The target was the SUKH-3 domain-containing protein of Clostridiaceae bacterium.

Target sequence: MNQNTINRLLYAGWHHNRKININSIKQKYNQIGLEMPNNVEQFLIEFGMIKIDAPDKKYYDVDFNPFKAIGDYFDSDYFRECLIEYGVNDMVYPIGEARQSNLIVLMTEQNVFYCFTDGCLVKVGDCIEDMLDCLVGECRKEEIILN

Starting antibody Fv, with heavy (HC) and light (LC) chains each numbered sequentially: VH: EVQLVESGGGLIQPGGSLRLSCAASGLTLDHHAISWVRQAPGKGLEWVSVIKYYDITEYADSVKGRFTISRDNSKNTLYLQMNSLRAEDTAVYYCARPVWFLSSWGQGTLVTVSS VL: DIQMTQSPSSLSASVGDRVTITCQASQDIGGMLNWYQQKPGKAPKLLIYDADNLLTGVPSRFSGSGSGTDFTFTISSLQPEDIATYYCQQGYNGKSTFGQGTRLEIK

Modelled complex:
Amino acid sequence: MNQNTINRLLYAGWHHNRKININSIKQKYNQIGLEMPNNVEQFLIEFGMIKIDAPDKKYYDVDFNPFKAIGDYFDSDYFRECLIEYGVNDMVYPIGEARQSNLIVLMTEQNVFYCFTDGCLVKVGDCIEDMLDCLVGECRKEEIILN
Amino acid sequence: EVQLVESGGGLIQPGGSLRLSCAASGLTLDHHAISWVRQAPGKGLEWVSVIKYYDITEYADSVKGRFTISRDNSKNTLYLQMNSLRAEDTAVYYCARPVWFLSSWGQGTLVTVSS
Amino acid sequence: DIQMTQSPSSLSASVGDRVTITCQASQDIGGMLNWYQQKPGKAPKLLIYDADNLLTGVPSRFSGSGSGTDFTFTISSLQPEDIATYYCQQGYNGKSTFGQGTRLEIK
Repeated sequence: MNQNTINRLLYAGWHHNRKININSIKQKYNQIGLEMPNNVEQFLIEFGMIKIDAPDKKYYDVDFNPFKAIGDYFDSDYFRECLIEYGVNDMVYPIGEARQSNLIVLMTEQNVFYCFTDGCLVKVGDCIEDMLDCLVGECRKEEIILN
Repeated sequence: EVQLVESGGGLIQPGGSLRLSCAASGLTLDHHAISWVRQAPGKGLEWVSVIKYYDITEYADSVKGRFTISRDNSKNTLYLQMNSLRAEDTAVYYCARPVWFLSSWGQGTLVTVSS
Repeated sequence: DIQMTQSPSSLSASVGDRVTITCQASQDIGGMLNWYQQKPGKAPKLLIYDADNLLTGVPSRFSGSGSGTDFTFTISSLQPEDIATYYCQQGYNGKSTFGQGTRLEIK
């Protein structure tokens, strides 16, 4: 990870070996018909409920809050149908929001990370570190997926 | 391949109504935010309206109350119902997607409002 | 509402020149600023999204920069096929406000 990524995470309350209770998040997943995979569980235990604010006029905030990402509107069948059009056949799991809640941050069982809004799908990492450098450090370029 | 094709433009008198259509192929319309953007002759681009997923809609102040965006998912077609037309509504009307940046555009359809 | 002010409104330059167009937002929009090229009789074409991200297939002579309220679009070496009107557009909210455009001509 880039040092700026690490610094922003530390400022927001992350530390190595961070571990939170995620039972309420798992319960929320079950309420919307999702069973949380092990890799999503491990991610949320370490990074869940961390909000990284834009510190001044920079505007790539990230909020790893699955409750906000799910909100009142998340429909897993609807989003799966949308993502199939982009060639994403993997199950995706809502882990947070980015860019002032304009993007839903999604994670697969294979540690691939996407952001999605209104017909725009963006790949932001093939591993946790690359996703954090993209969304938090703003030092790794995203890939827009055009259908 | 995504394609958007506008139709329904024409000549209409002030106070009249027209319905524009945007036929989509290569995508499921209900899964995408689609905008109407217009351009008066010799003028710049003006955003008109957007429909998002869950049929959330927004309008430019200049058309609010007169224009209605909608879609028919069974025909994969977007509509713009334009009522109480005025001379300043004269423009080429484009449909475009998605909402964040407009990477796909139709060819446009001309609406002329003239007595 | 977010207003986008584009400058200059028109520009005449020679082939090979460096061309710069600016865009100012009426409020802070982060990096959520896009650039379009429109040739006569054609629909606009997206060149750059989110201030500095060049869309695949767009020539590398095009570039963008800026954040907050002030943004710049650059053609490093003007080519004859670059004759067009260029627009900035905010992608910050669903209301897609455009600048008034910059008409670029070859001297």

Every structure and effect described here was predicted, and none was measured.

## Step 1

Once HC F101Y, LC M32V and LC Y92M were made, the binder was predicted to grip the target more loosely than the incumbent, the best design so far and here the starting antibody. HC Phe101 had rested on target Cys120 and Ile144, LC Met32 had lain against target Arg99, and LC Tyr92 had hydrogen-bonded to target Gln100. Methionine cannot replace a tyrosine hydroxyl, and valine has a short reach. The variant could not be placed reliably, however, so its contacts were unknown.

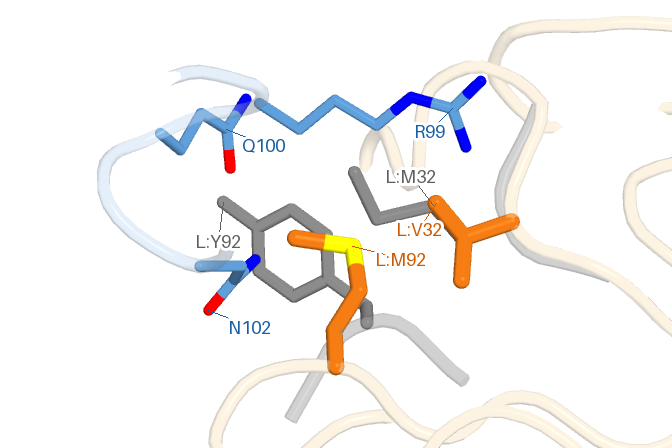
LC Y92M and M32V on the incumbent's pose near target Arg99, Gln100 and Asn102, with old side chains gray, new ones orange and target residues blue. In every panel, a dashed line is a polar contact in that particular model; the discussion ignores those that don't recur across predictions.

## Step 2

Engineered into the incumbent, LC D28I, Y49R and L54P greatly loosened predicted binding. Only LC Tyr49, a framework residue, had made a steady contact, with target Ile144. Arginine probably suited that nonpolar partner poorly, and proline may have strained CDR-L2, but no dependable pose emerged to test either idea.

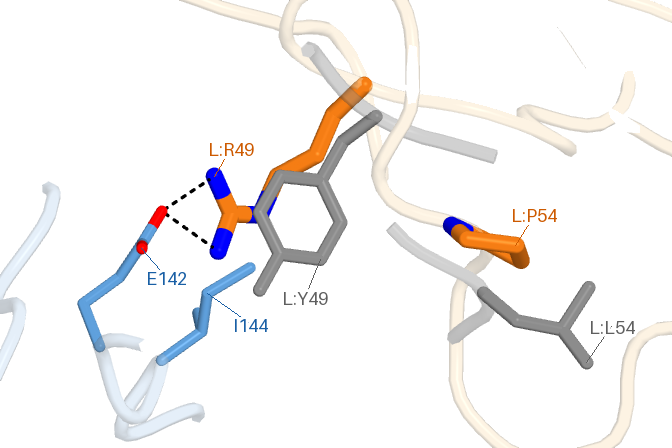
LC Y49R and L54P with target Glu142 and Ile144.

## Step 3

Of the incumbent and the HC Y53K/Y54R variant, the better predicted binder was the incumbent. In CDR-H2, HC Tyr53 had leaned on target Tyr78 and Asp118, while HC Tyr54 had packed against target Tyr73 and hydrogen-bonded to its backbone. The variant's placement was uncertain. Flexible cations were probably poor substitutes for rings, even near an aspartate.

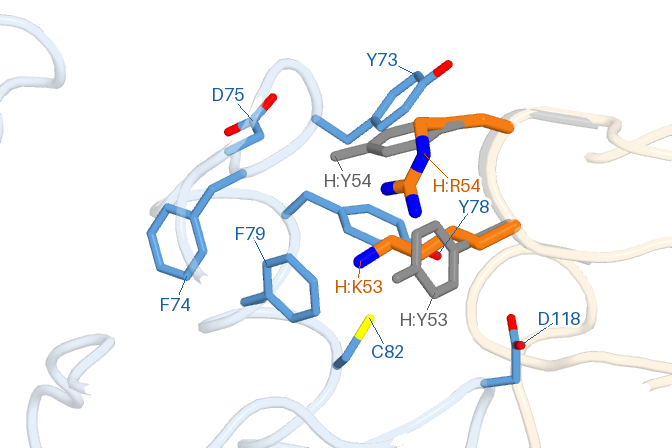
HC Y53K and Y54R on the incumbent's pose, with target Tyr73, Tyr78 and Asp118.

## Step 4

HC A33P with LC D28T and G30N was expected to weaken the complex severely. HC Ala33 in CDR-H1 had formed a backbone-to-backbone hydrogen bond with target Asp118, whereas the two LC positions had made little or no contact. Proline lacks an amide hydrogen and restricts the backbone, making it the likeliest cause, although it was not tested alone and the pose was unresolved.

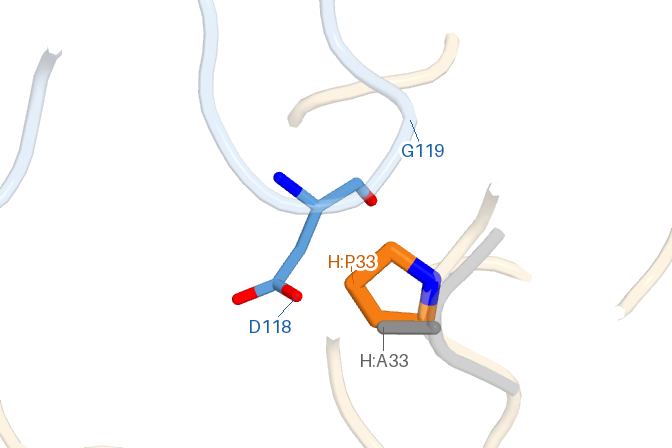
HC A33P on the incumbent's pose, with target Asp118 and Gly119.

## Step 5

The change was HC R97Y with LC G30W and Y49N, and the predicted hold on the target became far looser. HC Arg97 had only grazed target Gly119 and Asn147, and LC Gly30 had brushed target Lys57. Asparagine at LC position 49 offered little nonpolar surface for target Ile144. Without a trustworthy pose, that loss could not be separated from possible crowding by the new rings.

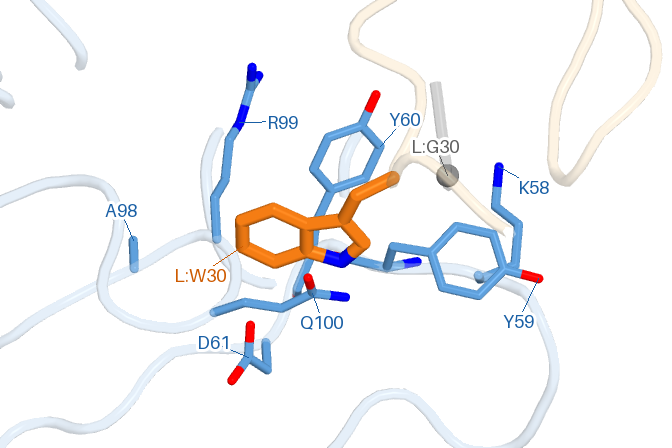
LC G30W on the incumbent's pose, with target Lys58, Tyr60 and Gln100.

## Step 6

Once HC F101G and LC Y49L were made, the binder was predicted to grip much more loosely than the incumbent. Both original rings had met target Ile144, and HC Phe101 in CDR-H3 had also covered target Cys120. No clear binding mode was found, but removing one side chain and shrinking the other plausibly uncovered this hydrophobic patch.

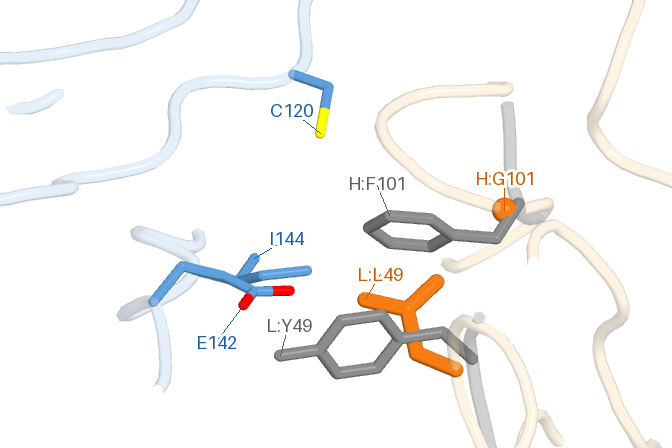
HC F101G and LC Y49L on the incumbent's pose, with target Cys120 and Ile144.

## Step 7

Introduced together, HC T28Y, LC D28Q and LC Y92H sharply loosened computed binding. HC Thr28 had hydrogen-bonded to target Glu85 through both backbone and side chain, and LC Tyr92 had bonded to target Gln100. LC Asp28 had no steady partner. The replacements may have put their polar groups at the wrong distances, though their contacts could not be established.

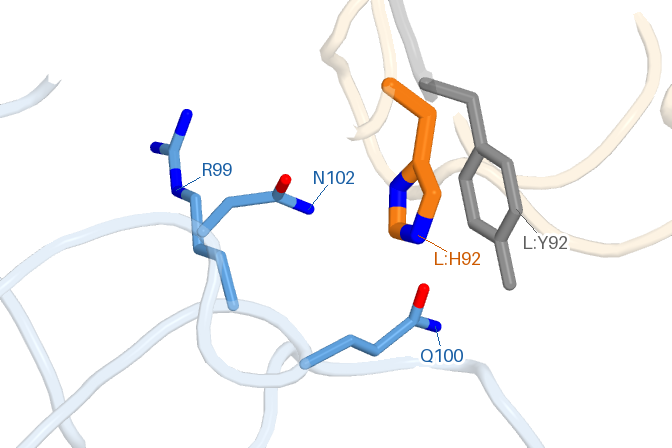
LC Y92H with target Arg99, Gln100 and Asn102.

## Step 8

Between the incumbent and the LC Y49D/D50T/L54Y variant, the incumbent was by far the better predicted binder. LC Asp50 in CDR-L2 had formed a salt bridge with target Arg99, despite lying near the like charge of target Glu142. Threonine could not keep that bridge, and aspartate at LC position 49 was an unlikely partner for target Ile144. With the pose undetermined, both explanations remained inferences.

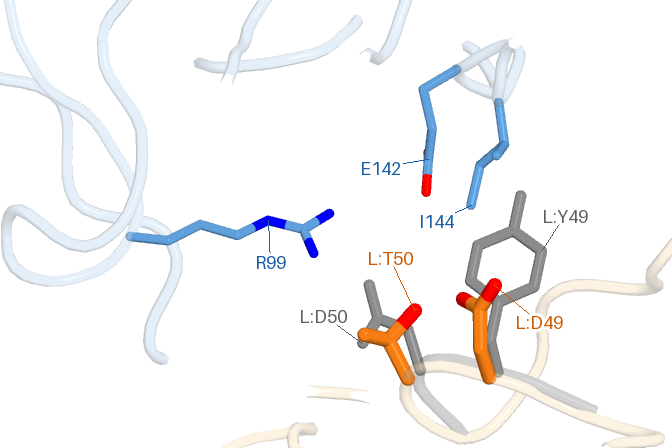
LC D50T and Y49D on the incumbent's pose, with target Arg99, Glu142 and Ile144.

## Step 9

HC T28I, Y53K and W100S together were expected to weaken the complex. HC Trp100 in CDR-H3 had spanned target Arg99, Leu103 and Thr117, a surface too broad for serine. The other mutations removed the hydroxyl bonded to target Glu85 and the ring beside target Tyr78. Any of these could have mattered, and the variant gave no credible pose.

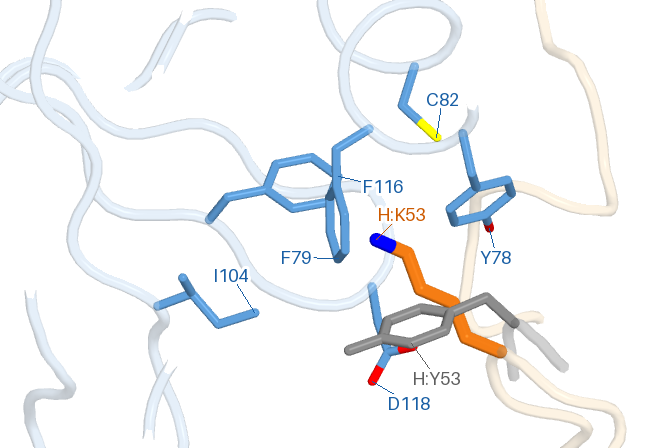
HC Y53K on the incumbent's pose, with target Tyr78, Phe79 and Asp118.

## Step 10

The mutations were HC W100E, LC D50N and LC L55V, and the modelled hold became much looser. Glutamate might have paired with target Arg99, but no convincing complex appeared. Losing the indole against target Leu103 and the charge at LC position 50 probably outweighed any such benefit. LC Leu55 had scarcely reached target Leu146.

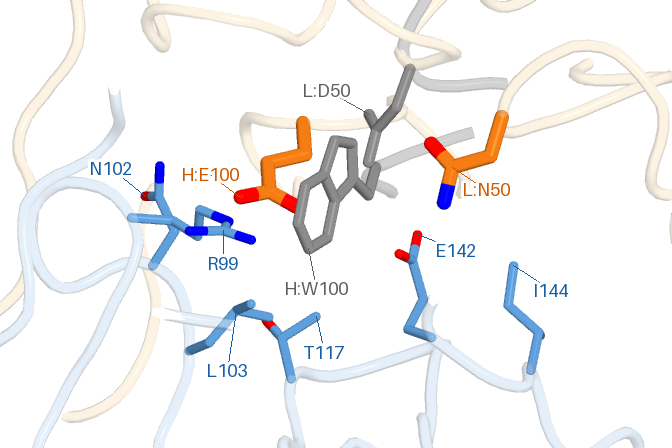
HC W100E and LC D50N with target Arg99, Leu103 and Thr117.

## Step 11

With HC Y53E and LC Y92K in place, the binder was predicted to grip far more loosely than the incumbent. The tyrosines had contacted target Tyr78 and Asp118, and target Gln100, respectively. The new arrangement was uncertain, but glutamate may have been repelled by target Asp118. Neither charge had appeared in a successful variant at HC position 53, hinting that the site preferred a ring.

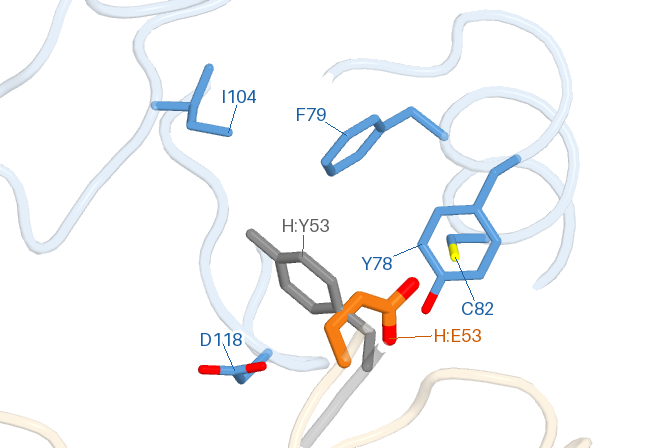
HC Y53E on the incumbent's pose, with target Tyr78 and Asp118.

## Step 12

Engineered into the incumbent, HC Y54W and F101Y loosened predicted binding. Both mutations conserved aromatic character, yet the variant could not be docked with confidence. Tryptophan lacked the hydroxyl that had presumably reached the backbone of target Tyr73, while the new tyrosine added a polar group near target Cys120 and Ile144. Ring shape and polarity apparently mattered at one site or both.

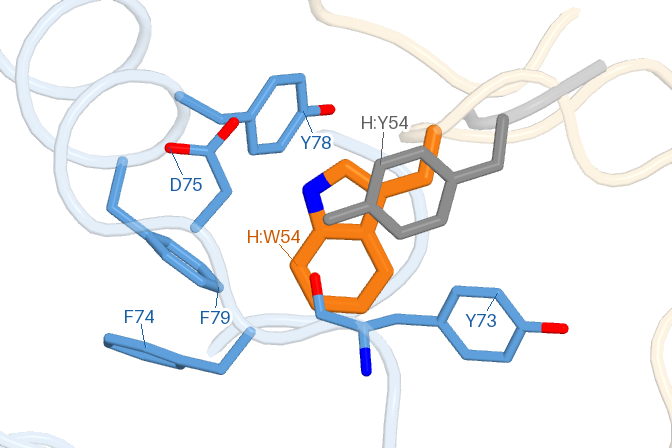
HC Y54W with target Tyr73, Asp75 and Tyr78.

## Step 13

When the incumbent was compared with the HC L27R/LC D50Y variant, the prediction favored the incumbent. HC Leu27 had been only marginally in contact with target Glu85 and Asn147, and no reliable pose showed arginine gaining a partner. Like threonine and asparagine before it, tyrosine at LC position 50 gave up the charge facing target Arg99. That salt bridge therefore seemed valuable, although no variant isolated it.

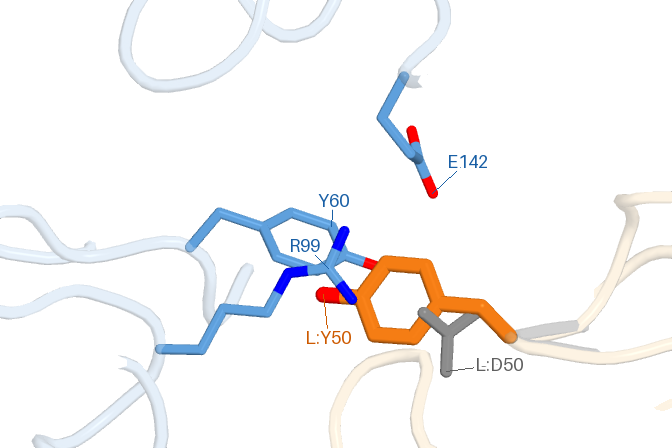
LC D50Y on the incumbent's pose, with target Tyr60, Arg99 and Glu142.

## Step 14

HC R97G with LC Y49L and N53Q was expected to weaken the complex. HC Arg97 had made only glancing contacts, as had LC Asn53 with target Lys141 and Glu142. Leucine may have covered target Ile144 less well than tyrosine, and glycine may have made CDR-H3 more flexible. The pose was again unsettled, and the starting antibody remained the incumbent.

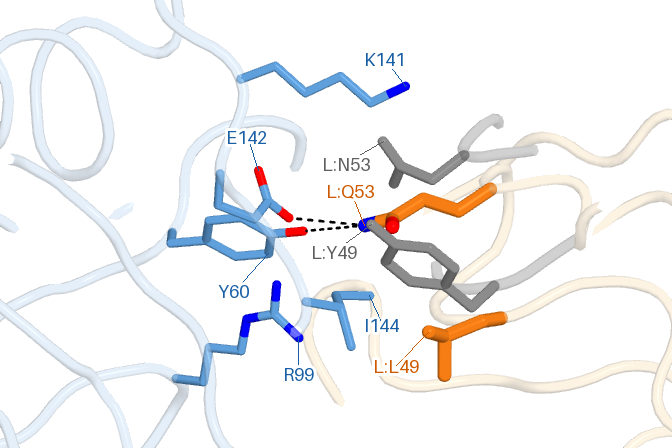
LC N53Q and Y49L with target Lys141, Glu142 and Ile144.

## Step 15

The change was HC Y53H, HC V99F and LC G31I, and the predicted hold became far tighter. This variant became the incumbent. HC His53 kept a ring against target Tyr78 but no longer touched target Asp118. HC Phe99 also lost valine's contact with that aspartate and merely skimmed target Cys120. In CDR-L1, where glycine had no steady partner, LC Ile31 packed against target Lys58, presumably along its aliphatic stem.

The binder also shifted. HC Lys52 gained a salt bridge to target Asp118, the HC His31 backbone bonded to target Tyr78, and HC Tyr54 traded its hydrogen bond to the target Tyr73 backbone for one to target Asp75. LC Asp50 escaped the like charge of target Glu142, while LC Tyr92 lost its bond to target Gln100. Better charge pairing may have explained much of the gain, but no single mutation could be credited.

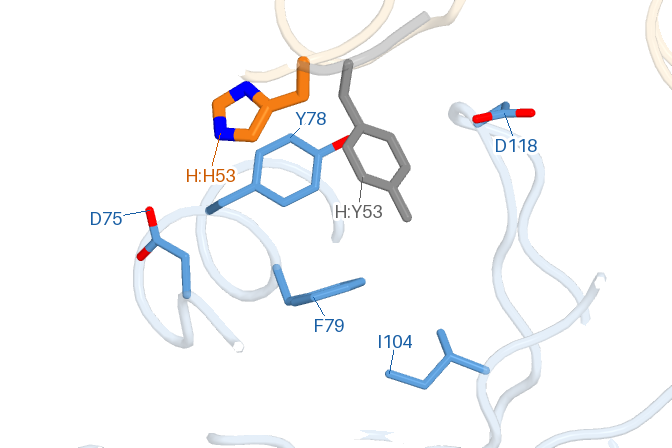
HC Y53H with target Asp75, Tyr78 and Asp118.

## Step 16

Once LC D28L and G30Y were made, the binder was predicted to grip more tightly than the incumbent, and both mutations were carried forward. LC Tyr30 packed against target Gln100, which glycine had only brushed. LC Leu28 lightly touched target Lys57, and framework LC Ser67 settled against the same lysine. HC Tyr54 regained its bond to the target Tyr73 backbone but stopped packing on target Asp75, and the HC His31 backbone bond to target Tyr78 disappeared.

Broader coverage by CDR-L1 probably helped. Other substitutions at both positions had fared poorly, but they had come with different companion mutations and before the shift in pose.

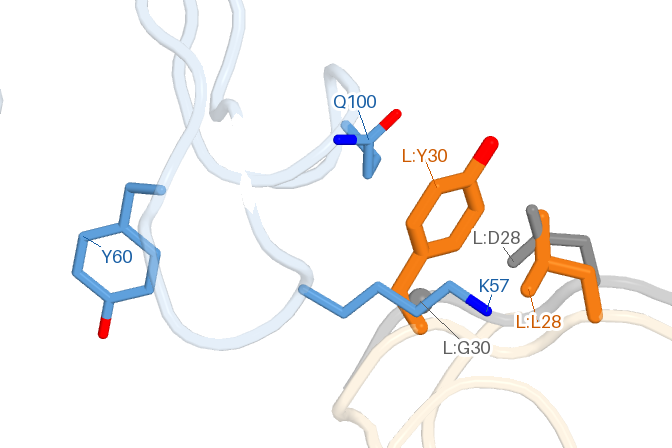
LC G30Y and D28L with target Lys57, Tyr60 and Gln100.

## Step 17

Built into the incumbent, HC L102V, LC I31A and LC M32A loosened predicted binding and were discarded. HC Val102 still met target Cys120, as leucine had. Both alanines formed backbone hydrogen bonds to target Tyr60, and LC Ala31 and Tyr30 packed against it. However, the contacts of LC Ile31 with target Lys57 and Lys58, and of LC Met32 with target Arg99 and Gln100, were gone. HC Tyr54 lost its bond to target Asp75, and LC Asp50 again approached target Glu142. The new hydrogen bonds apparently could not repay these losses.

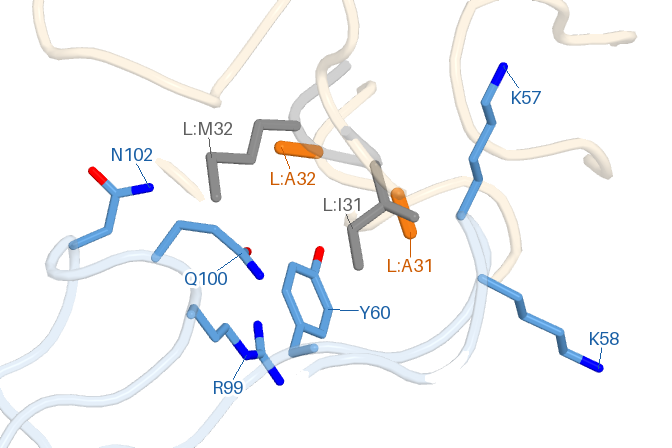
LC I31A and M32A with target Lys58, Tyr60, Arg99 and Gln100.

## What the predictions favored

The best design came from step 16 and carried HC Y53H and V99F with LC D28L, G30Y and G31I. Its interface was modelled with confidence, and it was predicted to bind far better than the starting antibody.

Final sequence: VH: EVQLVESGGGLIQPGGSLRLSCAASGLTLDHHAISWVRQAPGKGLEWVSVIKHYDITEYADSVKGRFTISRDNSKNTLYLQMNSLRAEDTAVYYCARPFWFLSSWGQGTLVTVSS VL: DIQMTQSPSSLSASVGDRVTITCQASQLIYIMLNWYQQKPGKAPKLLIYDADNLLTGVPSRFSGSGSGTDFTFTISSLQPEDIATYYCQQGYNGKSTFGQGTRLEIK

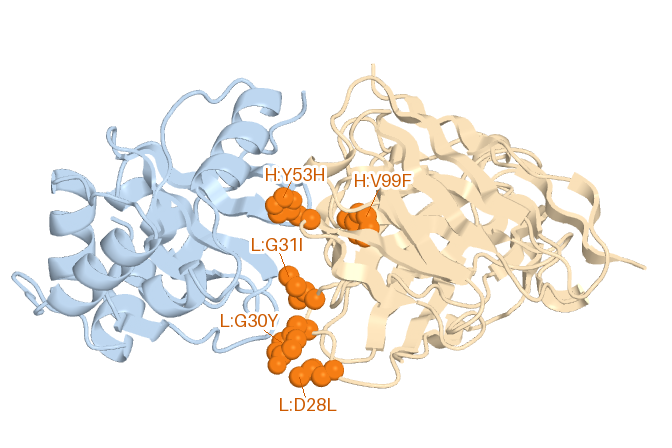
The whole final complex, with the target pale blue, the binder pale orange and side chains that differ from the start as orange spheres.

The predictions favored large hydrophobic side chains at the center: HC Trp100 and Phe101, supported by HC Leu102 and LC Tyr49, covered target Leu103, Cys120, Val122 and Ile144. Polar partners surrounded them. HC Thr28, His31 and His32 hydrogen-bonded to target Glu85, the HC Ala33 backbone and HC Lys52 engaged target Asp118, and LC Asp50 paired with target Arg99. Rings suited the edges, with HC His53 on target Tyr78, HC Tyr54 on target Tyr73 and LC Tyr30 on target Gln100. Aliphatic bulk at LC positions 31 and 32 suited target Lys57, Lys58 and Arg99.

Because every step combined mutations, the warnings for individual positions were tentative. The predictions argued against shrinking or charging the central aromatics, placing proline at HC position 33, putting charged side chains at HC positions 53 and 54, removing the charge at LC position 50, and trimming CDR-L1 to alanines.